Researcher: The target is small ribosomal subunit protein uS17 from the Parcubacteria group: MRTLIGTIVSNRMQKTVVVRVDRLERHPKYRKYFRASRKLKAHAQDAAACGIGDVVKIAETRPLSKQKRWRVVEVVRRAPRDVEVEETAVESVDQAS

The starting design is an antibody Fv: VH: DVQLQESGPSLVKPSQTLSLTCSVTGDSISSLLWSWIRKFPGNRLEYMGYVDYLGDTAYNPSLKSRISITRDTSKNQYYLDLNSVTTEDTATYYCANNIGEYWGQGTLVTVSA VL: DIVLTQSPATLSVTPGNSVSLSCRASQSVLPLLHWYQQKSHESPRLLIKYTDELHSGIPSRFSGSGSGTDFTLSINSVETEDFGMYFCQQSLEEIYTFGGGTKLEIK

How does it sit?

Modeller: All structures and outcomes here are computed and would need experiments to confirm them. Numbering is sequential along each chain; HC and LC mark the binder's heavy and light chains, and unprefixed residues are the target's.

HC Y53 lies against H43, Q45 and V72. HC Y50, HC D52 and HC L54 gather around R71, while HC D56 reaches T61 and R62. The light chain covers I5 and V76, touches M1, and hydrogen-bonds to T3, K57 and E74.

Researcher: Tighter or looser binding after LC L32W/L92T?

Modeller: Looser, by prediction. LC L32 rests on I5 and V76, and the LC L92 backbone bonds to T3, but the variant has no reliable pose. Tryptophan may be too bulky there, though neither change is tested alone.

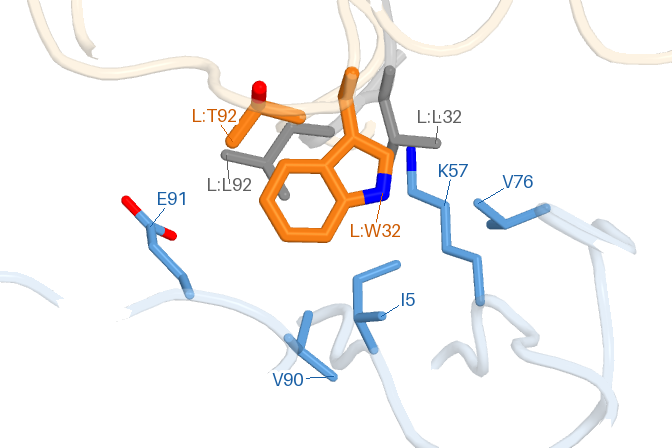
LC L32W/L92T near I5, K57 and V76, with old side chains gray, new ones orange and target residues blue. Each close-up shows one of several predicted models, with close polar atoms joined by dashes; the text follows the consensus of the predictions, so the two can differ.

Researcher: Could HC Y53L/LC E94D cost the binder some grip?

Modeller: Yes, the predicted grip loosens. HC Y53 hydrogen-bonds to the backbones of H43 and V72, and LC E94 touches M1. The variant cannot be placed confidently. Leucine lacks tyrosine's hydroxyl, but either change could be responsible.

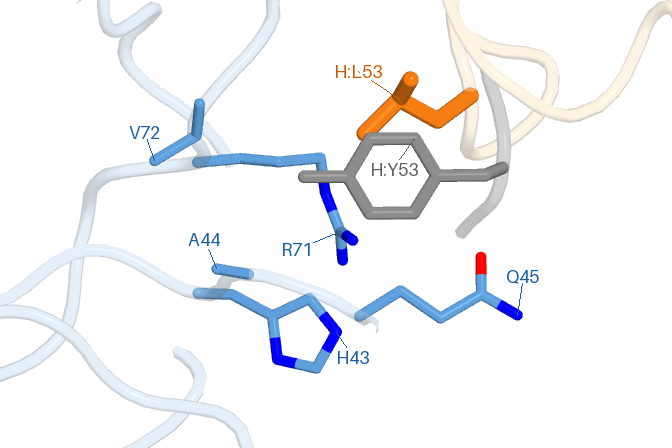
HC Y53L near H43, Q45 and V72.

Researcher: Is the LC L92I variant a stronger or weaker binder than the incumbent, our best design so far?

Modeller: Neither, it is modelled about on par. The bond to T3 uses the binder's backbone and survives the swap. New contacts from LC Y50 and LC E93 bring no clear benefit, so the change is left behind.

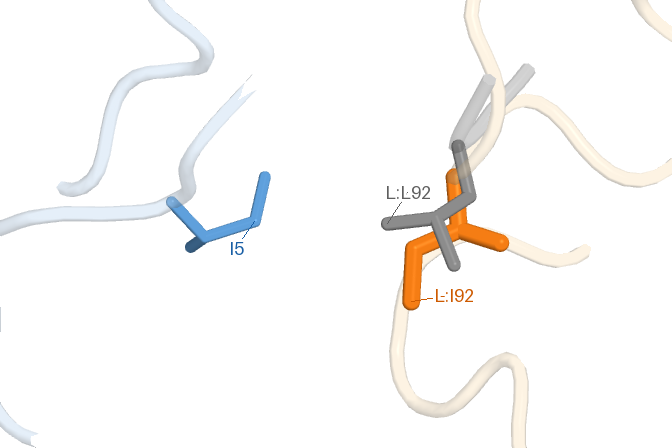
LC L92I beside I5.

Researcher: Does HC Y53Q enhance binding?

Modeller: No, it reduces predicted binding, and no dependable pose emerges. Glutamine can hydrogen-bond, but probably cannot reproduce the ring's fit against H43, Q45 and V72.

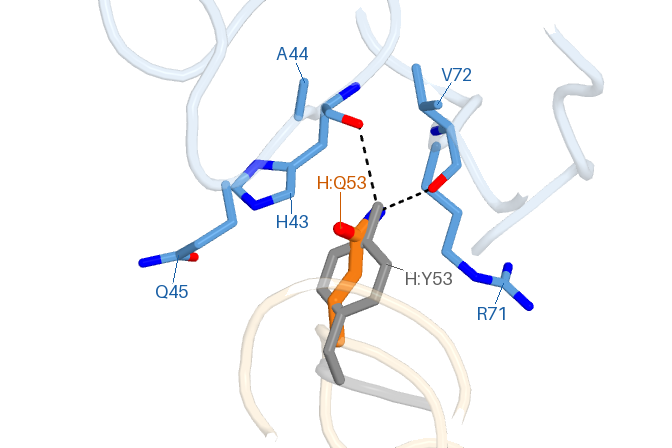
HC Y53Q beside H43, Q45 and V72.

Researcher: What verdict would you give LC Y50W?

Modeller: Unfavourable; computed binding goes down. The tyrosine bonds to E74 and leans on V76. Tryptophan is larger and lacks the hydroxyl, which may spoil that arrangement, though its placement is uncertain.

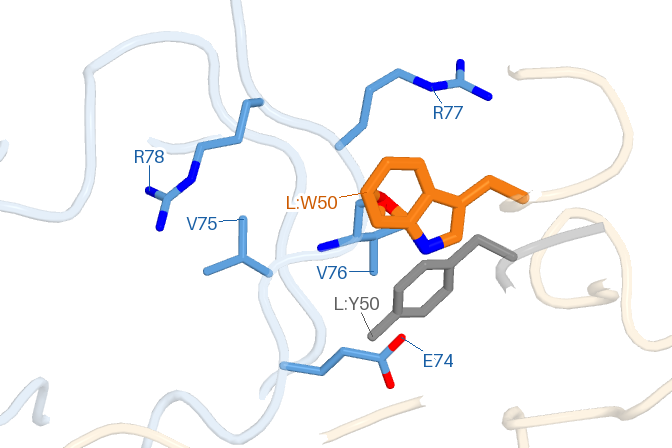
LC Y50W near E74, V76 and R77.

Researcher: Tighter or looser after HC Y53H/N98D?

Modeller: Looser in the prediction, with no trustworthy pose. Histidine may fall short of the backbone groups that HC Y53 reaches. HC N98 only grazes V73, but aspartate would add negative charge near E74. This step cannot separate the two effects.

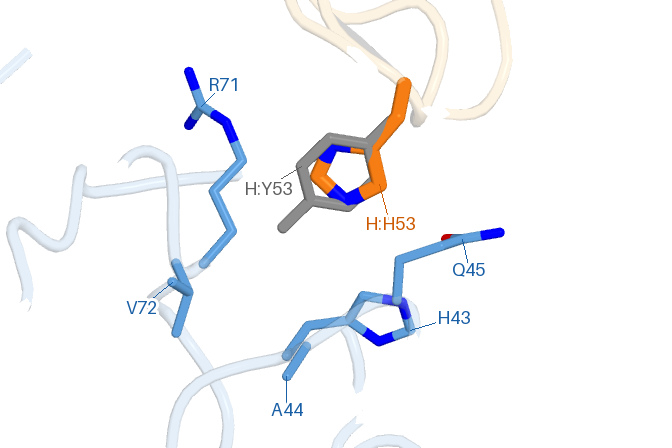
HC Y53H, laid onto the earlier design's pose, near H43, Q45 and V72.

Researcher: Could HC L54G cost some grip?

Modeller: Yes, the grip is expected to loosen. The leucine nestles against H43 and R71. Glycine removes that side chain and may make the loop floppier, although the variant's pose is unresolved.

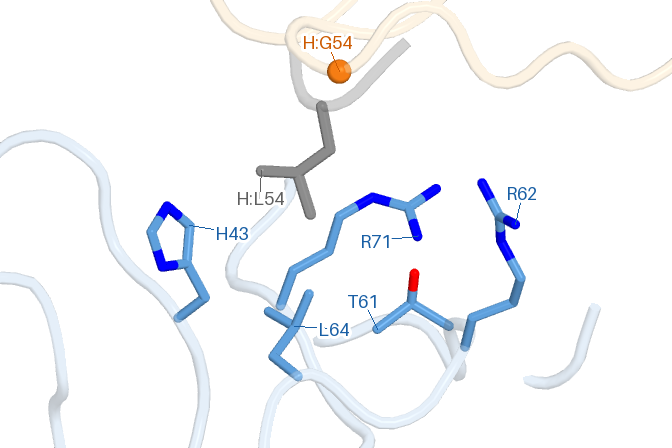
HC L54G near H43 and R71.

Researcher: Is HC N98S/LC I95P stronger or weaker than the incumbent?

Modeller: Weaker, as modelled. HC N98 just brushes V73, LC I95 has no steady target contact, and the variant has no reliable placement, so contacts don't explain this. Proline might distort its loop.

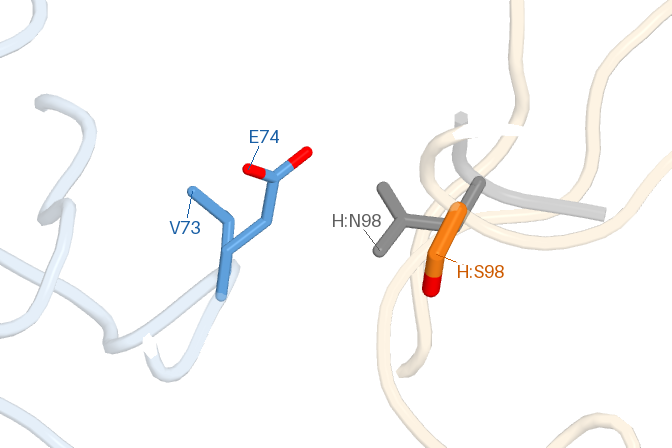
HC N98S near V73 and E74.

Researcher: Does LC P31I enhance binding?

Modeller: Yes, it enhances predicted binding, and this variant replaces the starting design as incumbent. Proline hardly reaches V76, whereas isoleucine packs against it, plausibly burying more hydrophobic surface. Hydrogen bonds also appear from LC S91 to E74 and from the LC E93 backbone to K57.

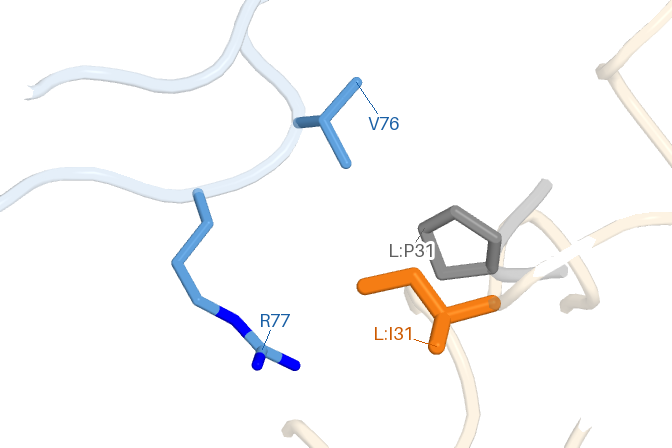
LC P31I beside V76 and R77.

Researcher: What is your verdict on HC I29H/LC E94M?

Modeller: Favourable; computed binding goes up, and both changes carry forward. LC E94 touches M1 and bonds to its backbone. Methionine gives up that bond but spreads across M1, T3, K57 and V73, as a flexible nonpolar chain can. HC position 29 goes from no steady contact to skimming Q45. Elsewhere, HC D56 settles against R71, and LC L92 takes over from LC E93 in bonding to K57. The methionine's contacts are suggestive, but neither change is isolated.

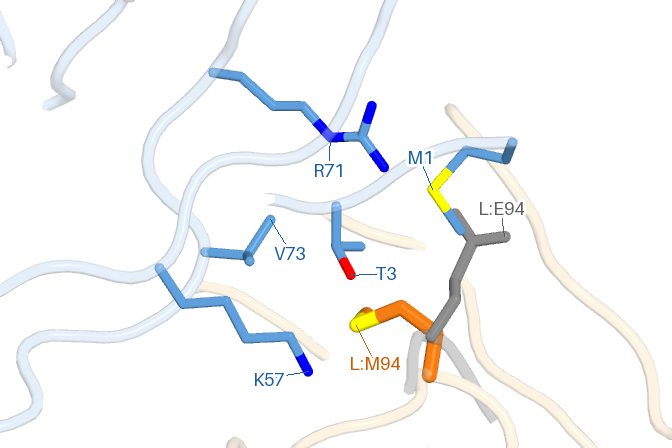
LC E94M among M1, T3, K57 and V73.

Researcher: Tighter or looser after HC D56Y?

Modeller: Looser, the prediction says. In the incumbent, the aspartate bonds to T61 and forms salt bridges with R62 and R71. Tyrosine merely rests on T61 and R71, and HC Y50 loses its bond to R71. This basic patch seems to want a negative charge.

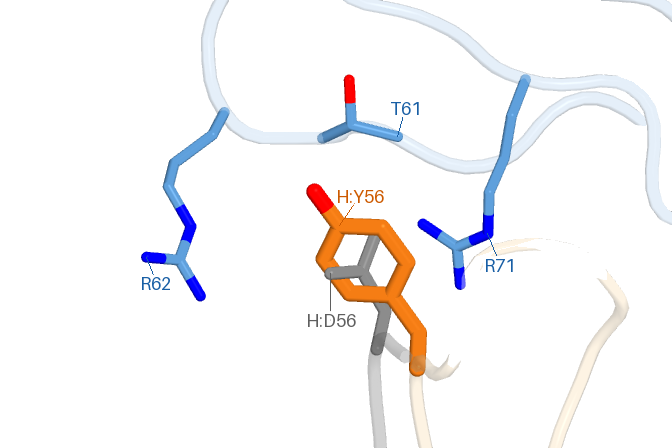
HC D56Y near T61, R62 and R71.

Researcher: Could HC Y53A cost the binder some grip?

Modeller: Yes, the modelled grip loosens. Alanine still touches Q45, but the packing and hydrogen bonds with H43 and V72 disappear, presumably beyond a methyl group's reach. LC M94 also loses much of its packing.

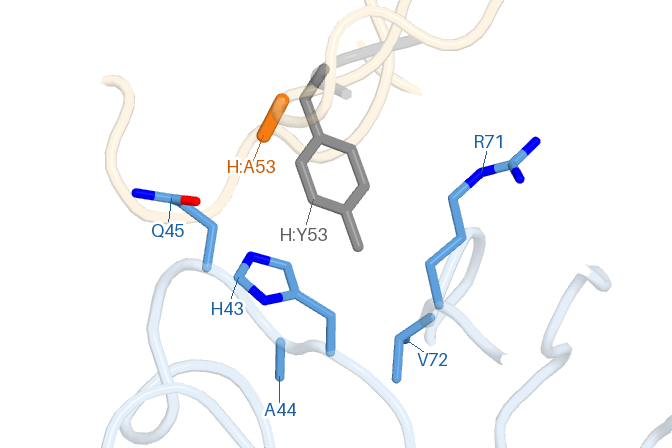
HC Y53A near H43, Q45 and V72.

Researcher: Is HC Y53R stronger or weaker than the incumbent?

Modeller: Weaker, by prediction. Arginine likewise keeps only Q45, despite its length and hydrogen-bond donors. That suggests the site needs tyrosine's geometry, a flat ring holding a hydroxyl toward the target backbone.

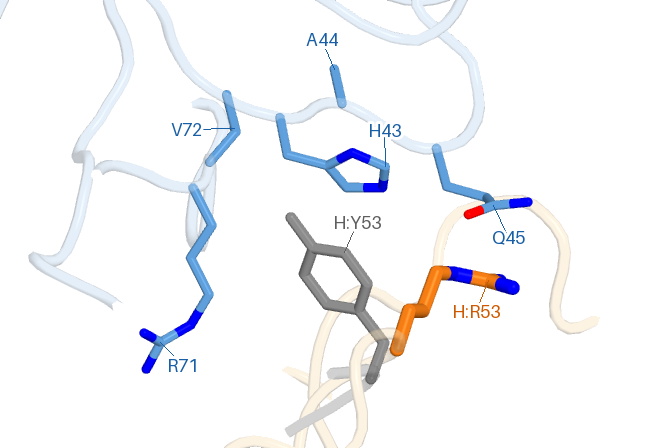
HC Y53R beside H43, Q45 and V72.

Researcher: Does LC Y50D enhance binding?

Modeller: No, it reduces expected binding. Aspartate keeps the V76 contact and gains a backbone bond to R77, but trades the hydrogen bond with E74 for a like charge close by. Repulsion probably contributes, despite a new salt bridge from LC K49 to E74. HC I99 also comes away from E74.

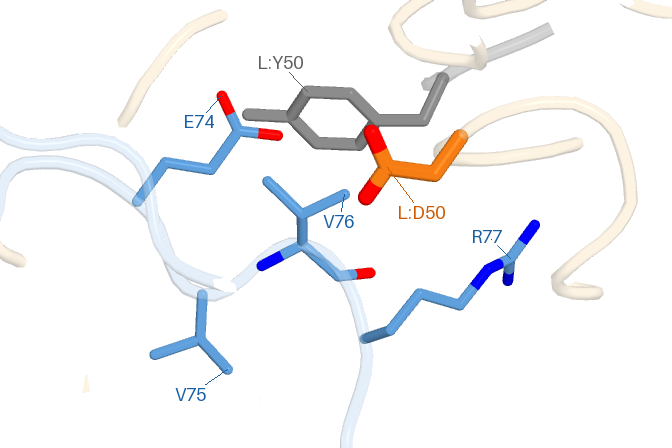
LC Y50D near E74, V76 and R77.

Researcher: What verdict would you give HC I99D/LC S91P?

Modeller: Very unfavourable; predicted binding falls sharply, with no credible pose. HC I99 lies against E74, while LC S91 bonds to E74 and, through its backbone, to K57. Aspartate could repel E74, and proline removes the hydroxyl and constrains the backbone. Either or both may be responsible.

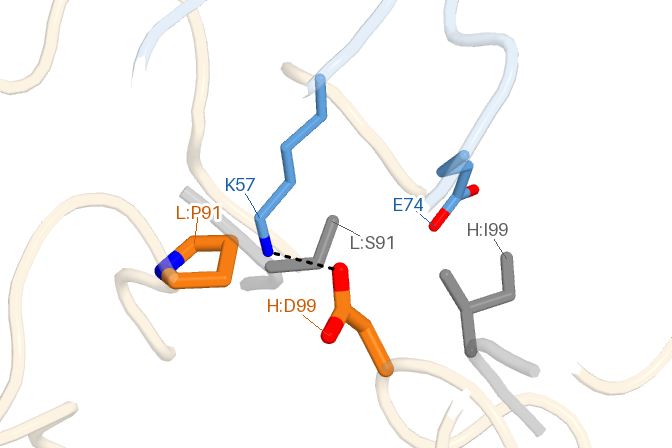
HC I99D/LC S91P near K57 and E74.

Researcher: Tighter or looser after LC L92I on the present incumbent?

Modeller: Tighter, as computed, and the change is kept. This residue's backbone bond moves from K57 to T3, the LC E93 backbone regains K57, and the LC Y50 backbone bonds to R77. Isoleucine branches close to the backbone and may favour this loop shape. The same change is neutral in the starting design, so its value apparently depends on the intervening changes.

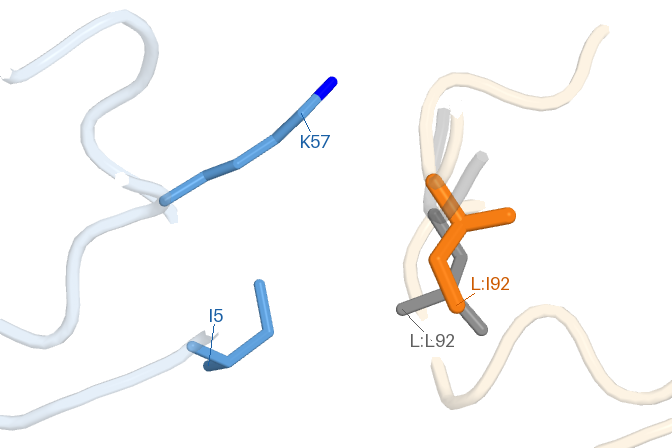
LC L92I near I5 and K57.

Researcher: Which design is best overall?

Modeller: The one carrying HC I29H and LC P31I/L92I/E94M, predicted to bind far better than the start, with a confidently modelled interface: VH: DVQLQESGPSLVKPSQTLSLTCSVTGDSHSSLLWSWIRKFPGNRLEYMGYVDYLGDTAYNPSLKSRISITRDTSKNQYYLDLNSVTTEDTATYYCANNIGEYWGQGTLVTVSA VL: DIVLTQSPATLSVTPGNSVSLSCRASQSVLILLHWYQQKSHESPRLLIKYTDELHSGIPSRFSGSGSGTDFTLSINSVETEDFGMYFCQQSIEMIYTFGGGTKLEIK

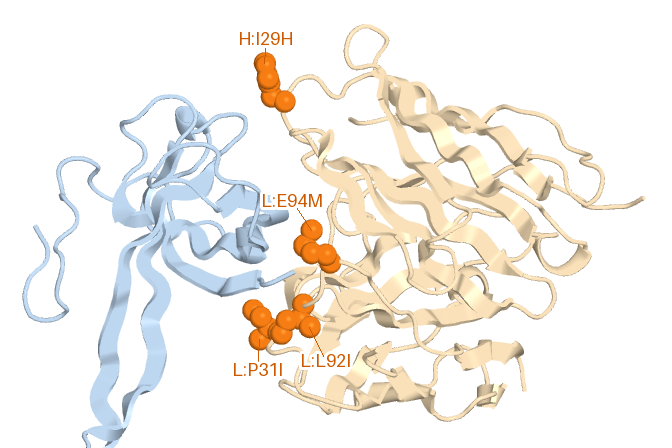
The whole final complex, target pale blue and binder pale orange, with side chains that differ from the start as orange spheres.

Researcher: What does this target want from a binder?

Modeller: The predictions favour tyrosine at HC 53 against H43 and V72, leucine at HC 54, and aspartates at HC 52 and HC 56 pairing with R71. They favour hydrogen bonds to E74 from LC Y50 and LC S91, and aliphatic side chains at LC 31 and LC 32 over V76 and I5. Methionine at LC 94, assessed only alongside HC H29, suits the patch around M1 and V73, and isoleucine at LC 92 helps once the other changes are present.

They disfavour replacing HC Y53 or LC Y50, even with the other aromatics tried, trimming HC L54 to glycine, swapping the HC D56 charge for a ring, and putting acids beside E74. Prolines at LC 91 and LC 95 are also suspect, though each appears only in a paired step.